Interviewer: A loop cysteine sits in the site on our target, a NifU N-terminal domain-containing protein of the NIF iron-sulfur cluster assembly system from Rhodospirillaceae.

The target sequence: MPDNFYHEKIIKFARSSRLRIPIENPIYTAKVSNPLCGDRVTIDFAIEENIIKTIGLNVRACALCEAASEVLAVQSVGCEPKDLVSIYESLKTYLSGTQKFIPWDDLTMFEPVRAVTARHDCVLLPFAAANKAFQ

The starting 91-residue minibinder: DEELEEELKEYLSEHEFEQARKILRELKEADKKDPETRKKVQEKTRKRIYAMYGPIMEKLFLLEFEKTGLSKSSKKLFLEALEEQRKKFNQ

The two are predicted to dock like this:
């Protein structure tokens, strides 16, 4: 009995996110939370020559946030930190419905969330953490 | 009830179960407090339900609600919050 945004792909990615571990003593790290639902994301990065090489995650959140964290972990490897600013802004406009394009194809799994404004922050939270980690 | 709970685990994270239980527990404890404290917890509950709402999450909320002995006003608040979100979701 899935609802319209707990698709098989979201559940699969959420489960994958739980296998991720933190980076020891990370230089680039941030923790963000959503006080309303209690979601919490810690994300770590290791970079070499301005390229993201390794991701650490510690996620205690709803399945939407878990899945979004996994998409970030998979797709950010090989990116520059500034690319994560662009992705975050694109995701906001994609979820709001003001544009249909999103560069990371896996983020389209969140299309059903567009209609559920209250849950947008669940999907956005790991991307907010990622940008904070490079501040 | 056990059958439903096991089915919900296929979709919901352990965090979602913990939050639903925490919400109901806090609302029950607020029933023992002064009216101002109870009202604050009731308003927080409405916001938390809004932030977490979905049809599967509603099933978990109702499962925990059935286990929880709430005051008349807290029952009314909880059920109204769910109904409000259900209507928005189905639009």
């Amino acid at each position: 009995m899935p609802d319209n945004f707990y698709h098989e792909k979201i559940i699969k990615f959420a489960r994958s996110s739980r296998l991720r571990i933190p980076i020891e003593n990370p230089i680039y790290t941030a923790k963000v939370s959503n006080p309303l639902c209690g979601d919490r994301v810690t994300i770590d990065f290791a970079i070499e020559e301005n390229i993201i090489k390794t991701i650490g995650l510690n996620v205690r959140a709803c399945a939407l946030c878990e899945a979004a964290s996994e998409v970030l972990a998979v797709q950010s490897v090989g990116c520059e930190p500034k690319d994560l600013v662009s992705i975050y802004e694109s995701l906001k406009t994609y979820l709001s419905g003001t544009q249909k394009f999103i560069p990371w194809d896996d983020l389209t799994m969140f299309e059903p969330v567009r209609a559920v404004t209250a849950r947008h922050d669940c999907v956005l939270l790991p991307f907010a953490a990622a940008n904070k980690a490079f501040q | 009830d056990e059958e439903l709970e096991e089915e919900l685990k296929e979709y919901l994270s352990e965090h979602e179960f913990e939050q639903a239980r925490k919400i109901l527990r806090e609302l029950k404890e607020a029933d023992k407090k002064d009216p101002e404290t109870r009202k604050k917890v009731q308003e927080k509950t409405r916001k938390r339900i809004y932030a977490m709402y979905g049809p599967i999450m509603e099933k978990l909320f109702l499962l925990e609600f059935e286990k929880t002995g709430l005051s008349k006003s807290s029952k009314k608040l909880f059920l109204e919050a769910l109904e409000e979100q259900r209507k928005k979701f189905n639009q």

Designer: All structures here are computed, so every effect on binding is a prediction, not a measurement. Each round is compared with the template, the best design so far.

Interviewer: Is the binder replacement pair Ser13Tyr+His15Trp beneficial, detrimental or neutral?

Designer: Strongly detrimental, by prediction. The binder's loop residue Ser13 hydrogen-bonds to target Ala61's backbone, while its His15, in helix 2, bonds to target Asp39 and the Cys37 backbone. The variant has no reliable pose, perhaps because larger rings crowd this polar patch.

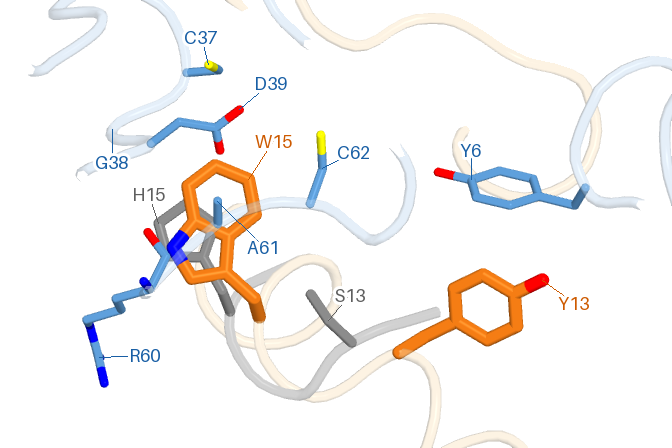
Ser13Tyr+His15Trp overlaid on the template's pose near target Cys37, Asp39 and Ala61, with old side chains gray, new ones orange and target residues blue. Dashes in these pictures mark polar contacts in a single prediction; only those that persist from model to model count as bonds in the text.

Interviewer: What do you predict for Glu16Leu+Ile56Asn?

Designer: Probably much weaker engagement. Binder Glu16 hydrogen-bonds to target Tyr6 and the Ala63 backbone, and binder Ile56, in helix 4, rests against target Pro2, Asp3 and Tyr6. Leucine's side chain cannot hydrogen-bond, but without a credible complex, neither replacement can be singled out.

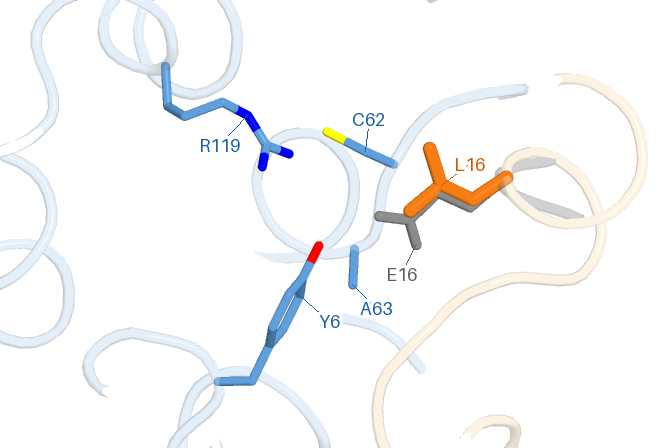
Glu16Leu overlaid on the template's pose near target Tyr6, Cys62 and Ala63.

Interviewer: How would Leu8Lys+Ile56Lys change engagement?

Designer: It is expected to weaken it greatly. Binder Leu8, in helix 1, has no lasting target contact, so lysine there might disturb the fold, while Lys56 might disrupt packing. The binder's placement becomes too uncertain to tell.

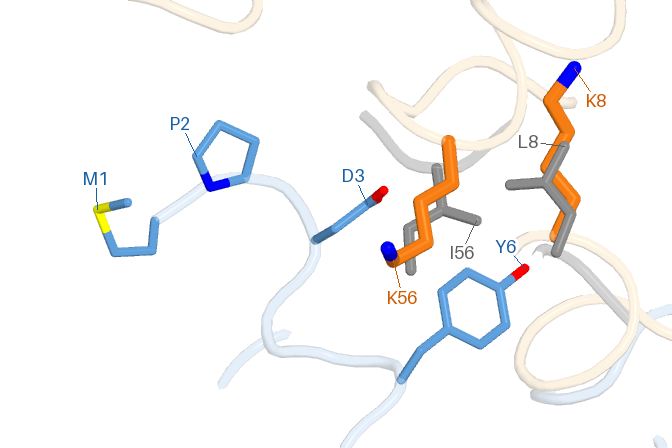
Leu8Lys+Ile56Lys with target Met1, Pro2, Asp3 and Tyr6.

Interviewer: Does Ala51Gln outperform the template?

Designer: No, predicted binding is far worse. Binder Ala51, in helix 3, lies against target Leu36, and its backbone bonds to target Arg119. With glutamine no convincing pose emerges; the longer side chain may fit poorly in this particular sequence.

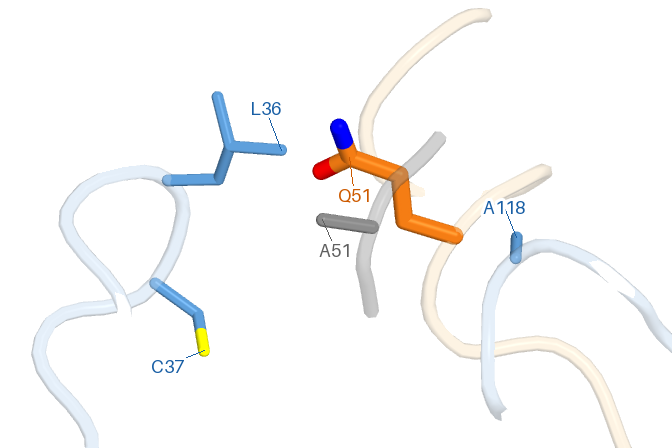
Ala51Gln with target Leu36, Cys37 and Ala118.

Interviewer: Which label suits Tyr53Glu?

Designer: Highly detrimental in the model. The binder's loop residue Tyr53 bonds to target Arg119 through its backbone, which glutamate could also do, so contacts don't explain why the pose becomes unreliable. The ring may support the loop's shape.

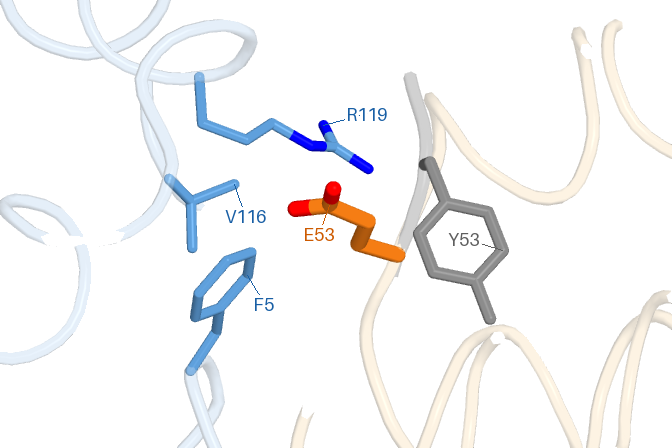
Tyr53Glu with target Phe5, Val116 and Arg119.

Interviewer: What consequence do you expect from Gln19Met?

Designer: Probably stronger engagement, and this becomes the template. Binder Gln19, in helix 2, sits against target Cys37, whereas methionine only grazes it. Added contact therefore isn't the explanation, though a nonpolar side chain may better suit the cysteine's surroundings.

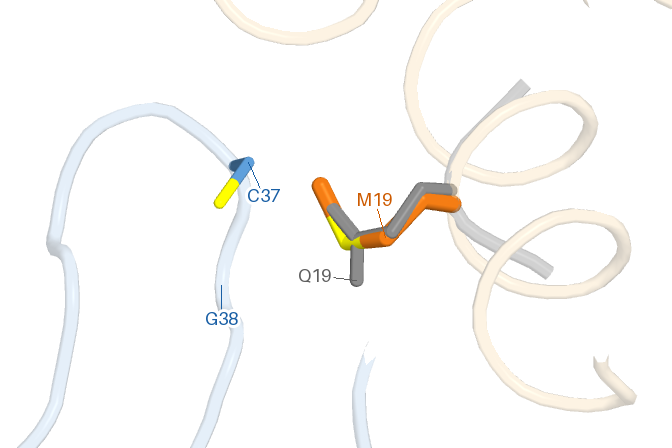
Gln19Met with target Cys37 and Gly38.

Interviewer: What would Ser13Arg+His15Glu do to engagement?

Designer: It sharply weakens modelled engagement. Binder His15 nestles against target Gly38, Arg60 and Ala61 and bonds to target Asp39, which glutamate could repel. Arginine also adds bulk where serine meets the target backbone. Either might explain the lack of a dependable pose.

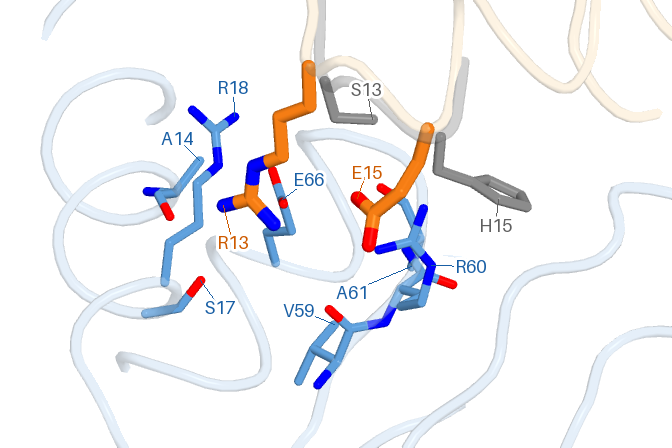
Ser13Arg+His15Glu overlaid on the template's pose, with target Arg18, Arg60, Ala61 and Glu66.

Interviewer: Does Glu18Tyr+Met19Trp beat the template?

Designer: No, they are predicted to perform alike, so the template stays. Binder Trp19 bonds to target Leu36's backbone and covers target Cys37 and Gly38. However, binder Glu18's salt bridge to target Arg60 disappears, as does binder His15's bond to target Asp39. Gains and losses may cancel.

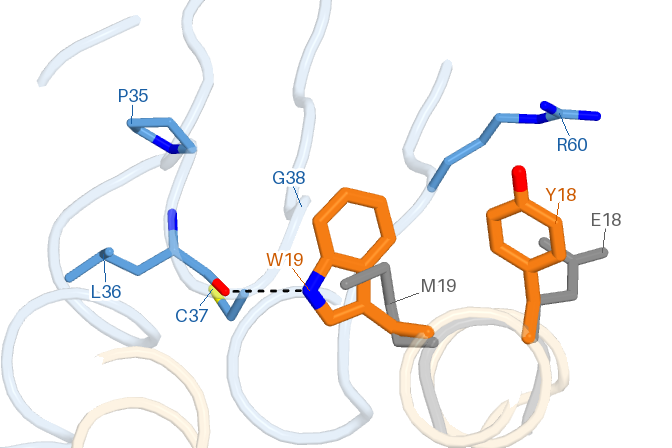
Glu18Tyr+Met19Trp with target Leu36, Cys37, Gly38 and Arg60.

Interviewer: How would you classify Ala51Gln+Thr68Val?

Designer: Beneficial, by prediction, and both are carried forward. Binder Gln51 keeps alanine's contact with target Leu36, reaches target Cys37, and hydrogen-bonds to target Asn34 and the Ala118 backbone. Binder Arg48 now engages Leu36 too. The binder's loop position 68 has no steady target contact before or after. Since Ala51Gln alone fares badly in the starting design, its effect seems to depend on Met19, Val68 or both.

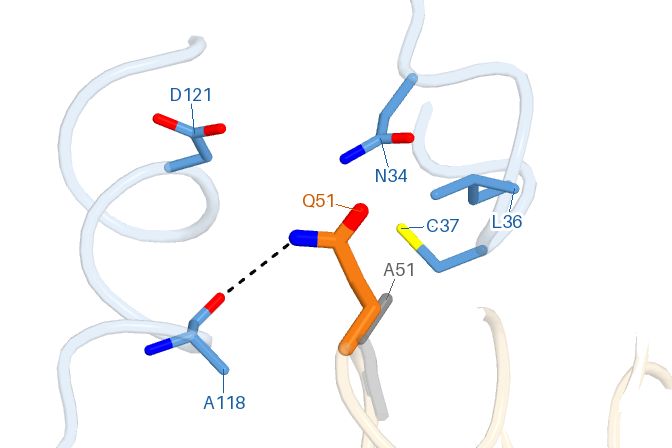
Ala51Gln with target Asn34, Leu36, Cys37 and Ala118.

Interviewer: What is your forecast for Met19Gln?

Designer: Probably far weaker engagement. Binder Met19 now lies against target Cys37, and restoring glutamine leaves no trustworthy complex. The side chains are similar in size, which again suggests that nonpolar character matters here.

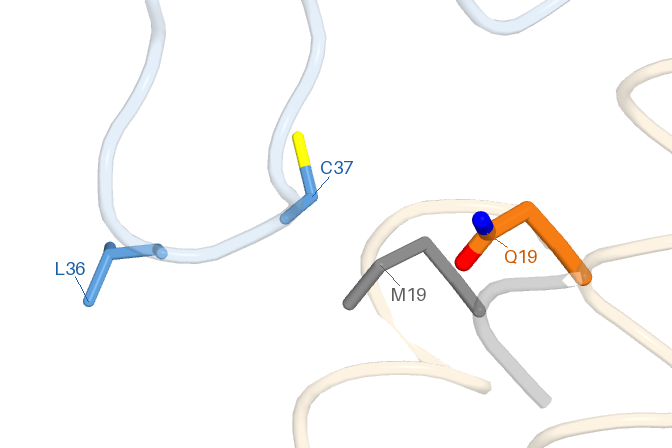
Met19Gln with target Leu36 and Cys37.

Interviewer: How would Arg25Glu affect engagement?

Designer: It leaves predicted engagement about the same and isn't kept. Neither side chain at this helix 2 position contacts the target consistently, which may be why reversing the charge is tolerated.

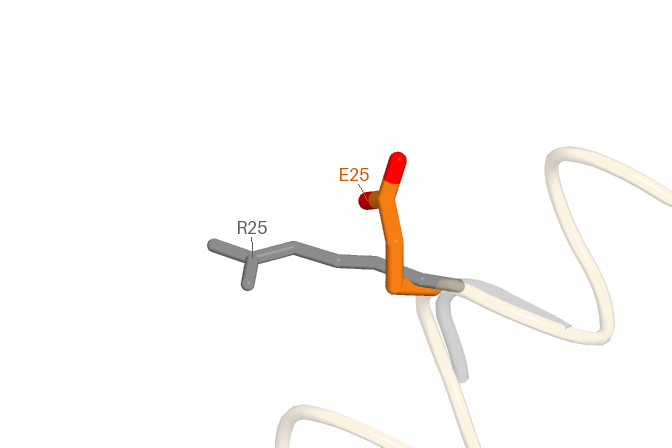
Arg25Glu, with no target residue near enough to draw.

Interviewer: Does Gly54Ser outperform the template?

Designer: No, computed binding is similar, and the template stands. The binder's loop glycine only brushes the target, while serine presses against target Phe5 and Tyr6 and hydrogen-bonds to the latter. Possibly offsetting that, binder Glu16 loses its bond to Tyr6, and binder Gln51 its backbone bond to target Arg119.

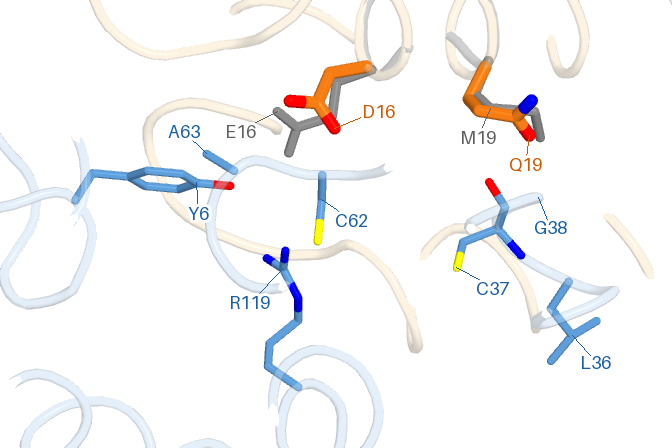
Gly54Ser with target Phe5, Tyr6 and Arg119.

Interviewer: And Glu16Asp+Met19Gln?

Designer: Predicted binding is far worse. Binder Glu16 bonds to target Tyr6 and touches target Cys62, and the shorter aspartate may not reach them. But Met19Gln alone already unsettles the pose, so aspartate's own effect is unknown.

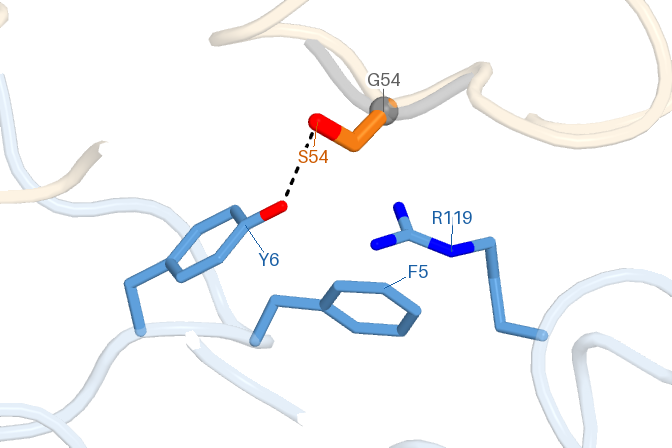
Glu16Asp+Met19Gln overlaid on the template's pose near target Tyr6, Cys37 and Cys62.

Interviewer: What consequence do you predict for Gly54Ser+Ile56Glu?

Designer: Probably stronger engagement, and the pair enters the template. Binder Ser54 again engages target Phe5 and Tyr6. Binder Glu56 keeps isoleucine's contact with Tyr6 but gives up target Pro2 and brings a like charge near target Asp3. Hydrogen bonds from binder Glu10 to target Arg15 and binder Glu16 to target Tyr6 also go. Serine alone is neutral, so glutamate seems to help, at least alongside it, though the contacts don't show why.

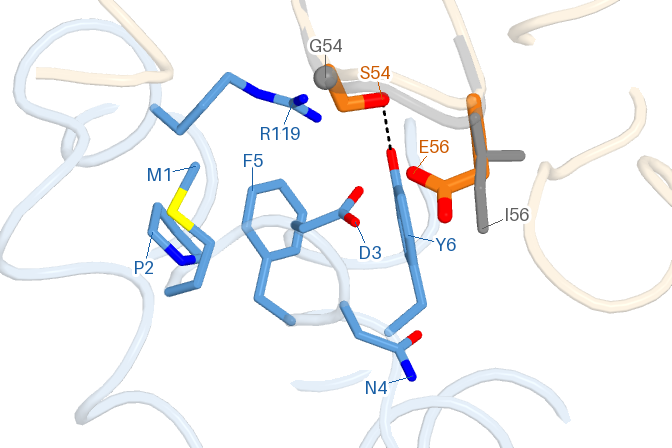
Gly54Ser+Ile56Glu with target Pro2, Asp3, Phe5 and Tyr6.

Interviewer: How would Tyr50Lys+Lys72Pro alter engagement?

Designer: It weakens engagement in the model. Binder Tyr50, in helix 3, leans on target Ala118, which lysine hardly reaches. Binder Ser54 lets go of target Tyr6, and binder Glu16 loses a salt bridge to target Arg119, although other hydrogen bonds form. Binder position 72 makes no steady contact, but proline could distort helix 5, so either replacement may be responsible.

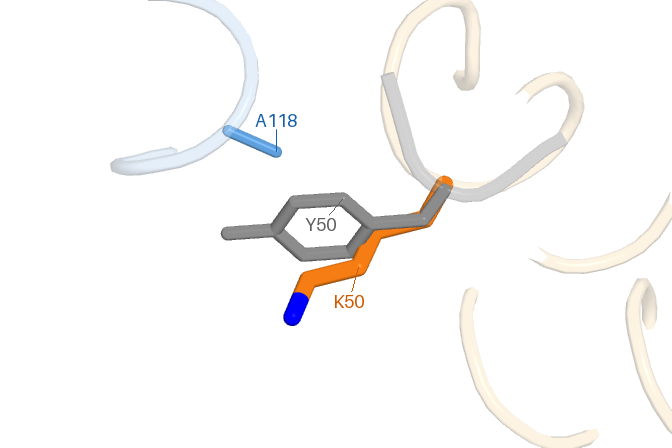
Tyr50Lys with target Ala118.

Interviewer: Does His15Phe+Glu16Met surpass the template?

Designer: No, it is predicted to fall far short. Binder His15 bonds to target Asp39 and the Cys37 and Gly38 backbones, and binder Glu16 to target Arg119 and the Ala63 backbone. Nonpolar side chains cannot supply those links, plausibly why no clear pose remains.

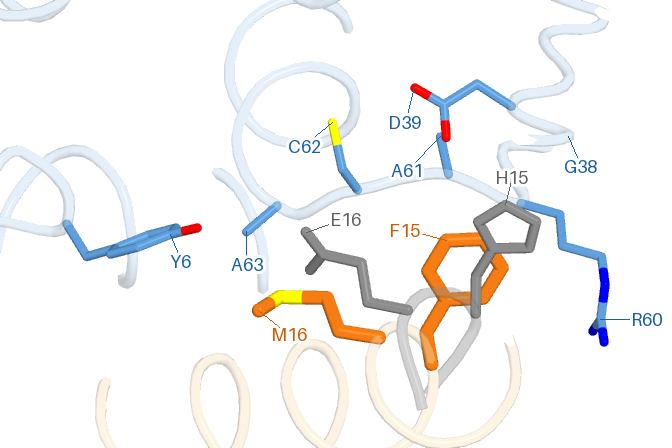
His15Phe+Glu16Met overlaid on the template's pose near target Gly38, Asp39, Cys62 and Ala63.

Interviewer: Which design comes out best?

Designer: The one carrying Gln19Met+Ala51Gln+Gly54Ser+Ile56Glu+Thr68Val, with a confidently modelled interface and far better predicted binding than the start.

Its sequence: DEELEEELKEYLSEHEFEMARKILRELKEADKKDPETRKKVQEKTRKRIYQMYSPEMEKLFLLEFEKVGLSKSSKKLFLEALEEQRKKFNQ

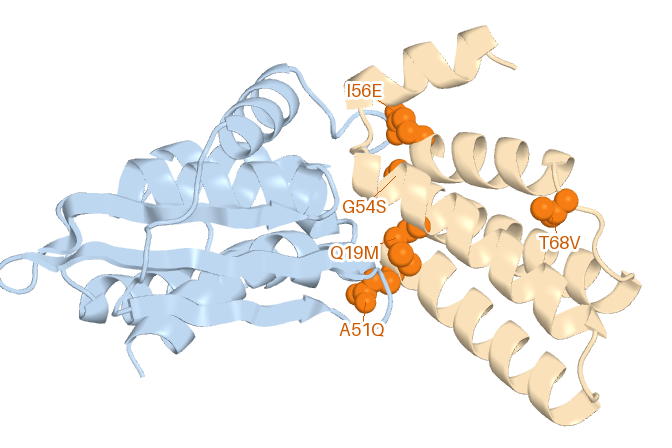
The final complex, with the target pale blue, the binder pale orange and side chains that differ from the start as orange spheres.

Interviewer: What does this target want from a binder?

Designer: The predictions favor a polar cluster of binder Ser13, His15 and Glu16, bonding to the target's backbone, Asp39 and Arg119, though these positions are only ever replaced in pairs. Beside target Cys37 they favor methionine at binder position 19, with tryptophan tolerated alongside Tyr18.

Along the target's Leu36, Ala118 and Arg119, they favor keeping binder Tyr50 and Tyr53, with Gln51 succeeding only in the company of Met19 and Val68. Against target Phe5 and Tyr6, they prefer the binder's small, hydrogen-bonding Ser54 paired with Glu56.

They argue against bulky or nonpolar replacements in the polar cluster, glutamine at binder position 19 and glutamate at 53. Because new contacts can displace old ones, each replacement is best judged within the whole design.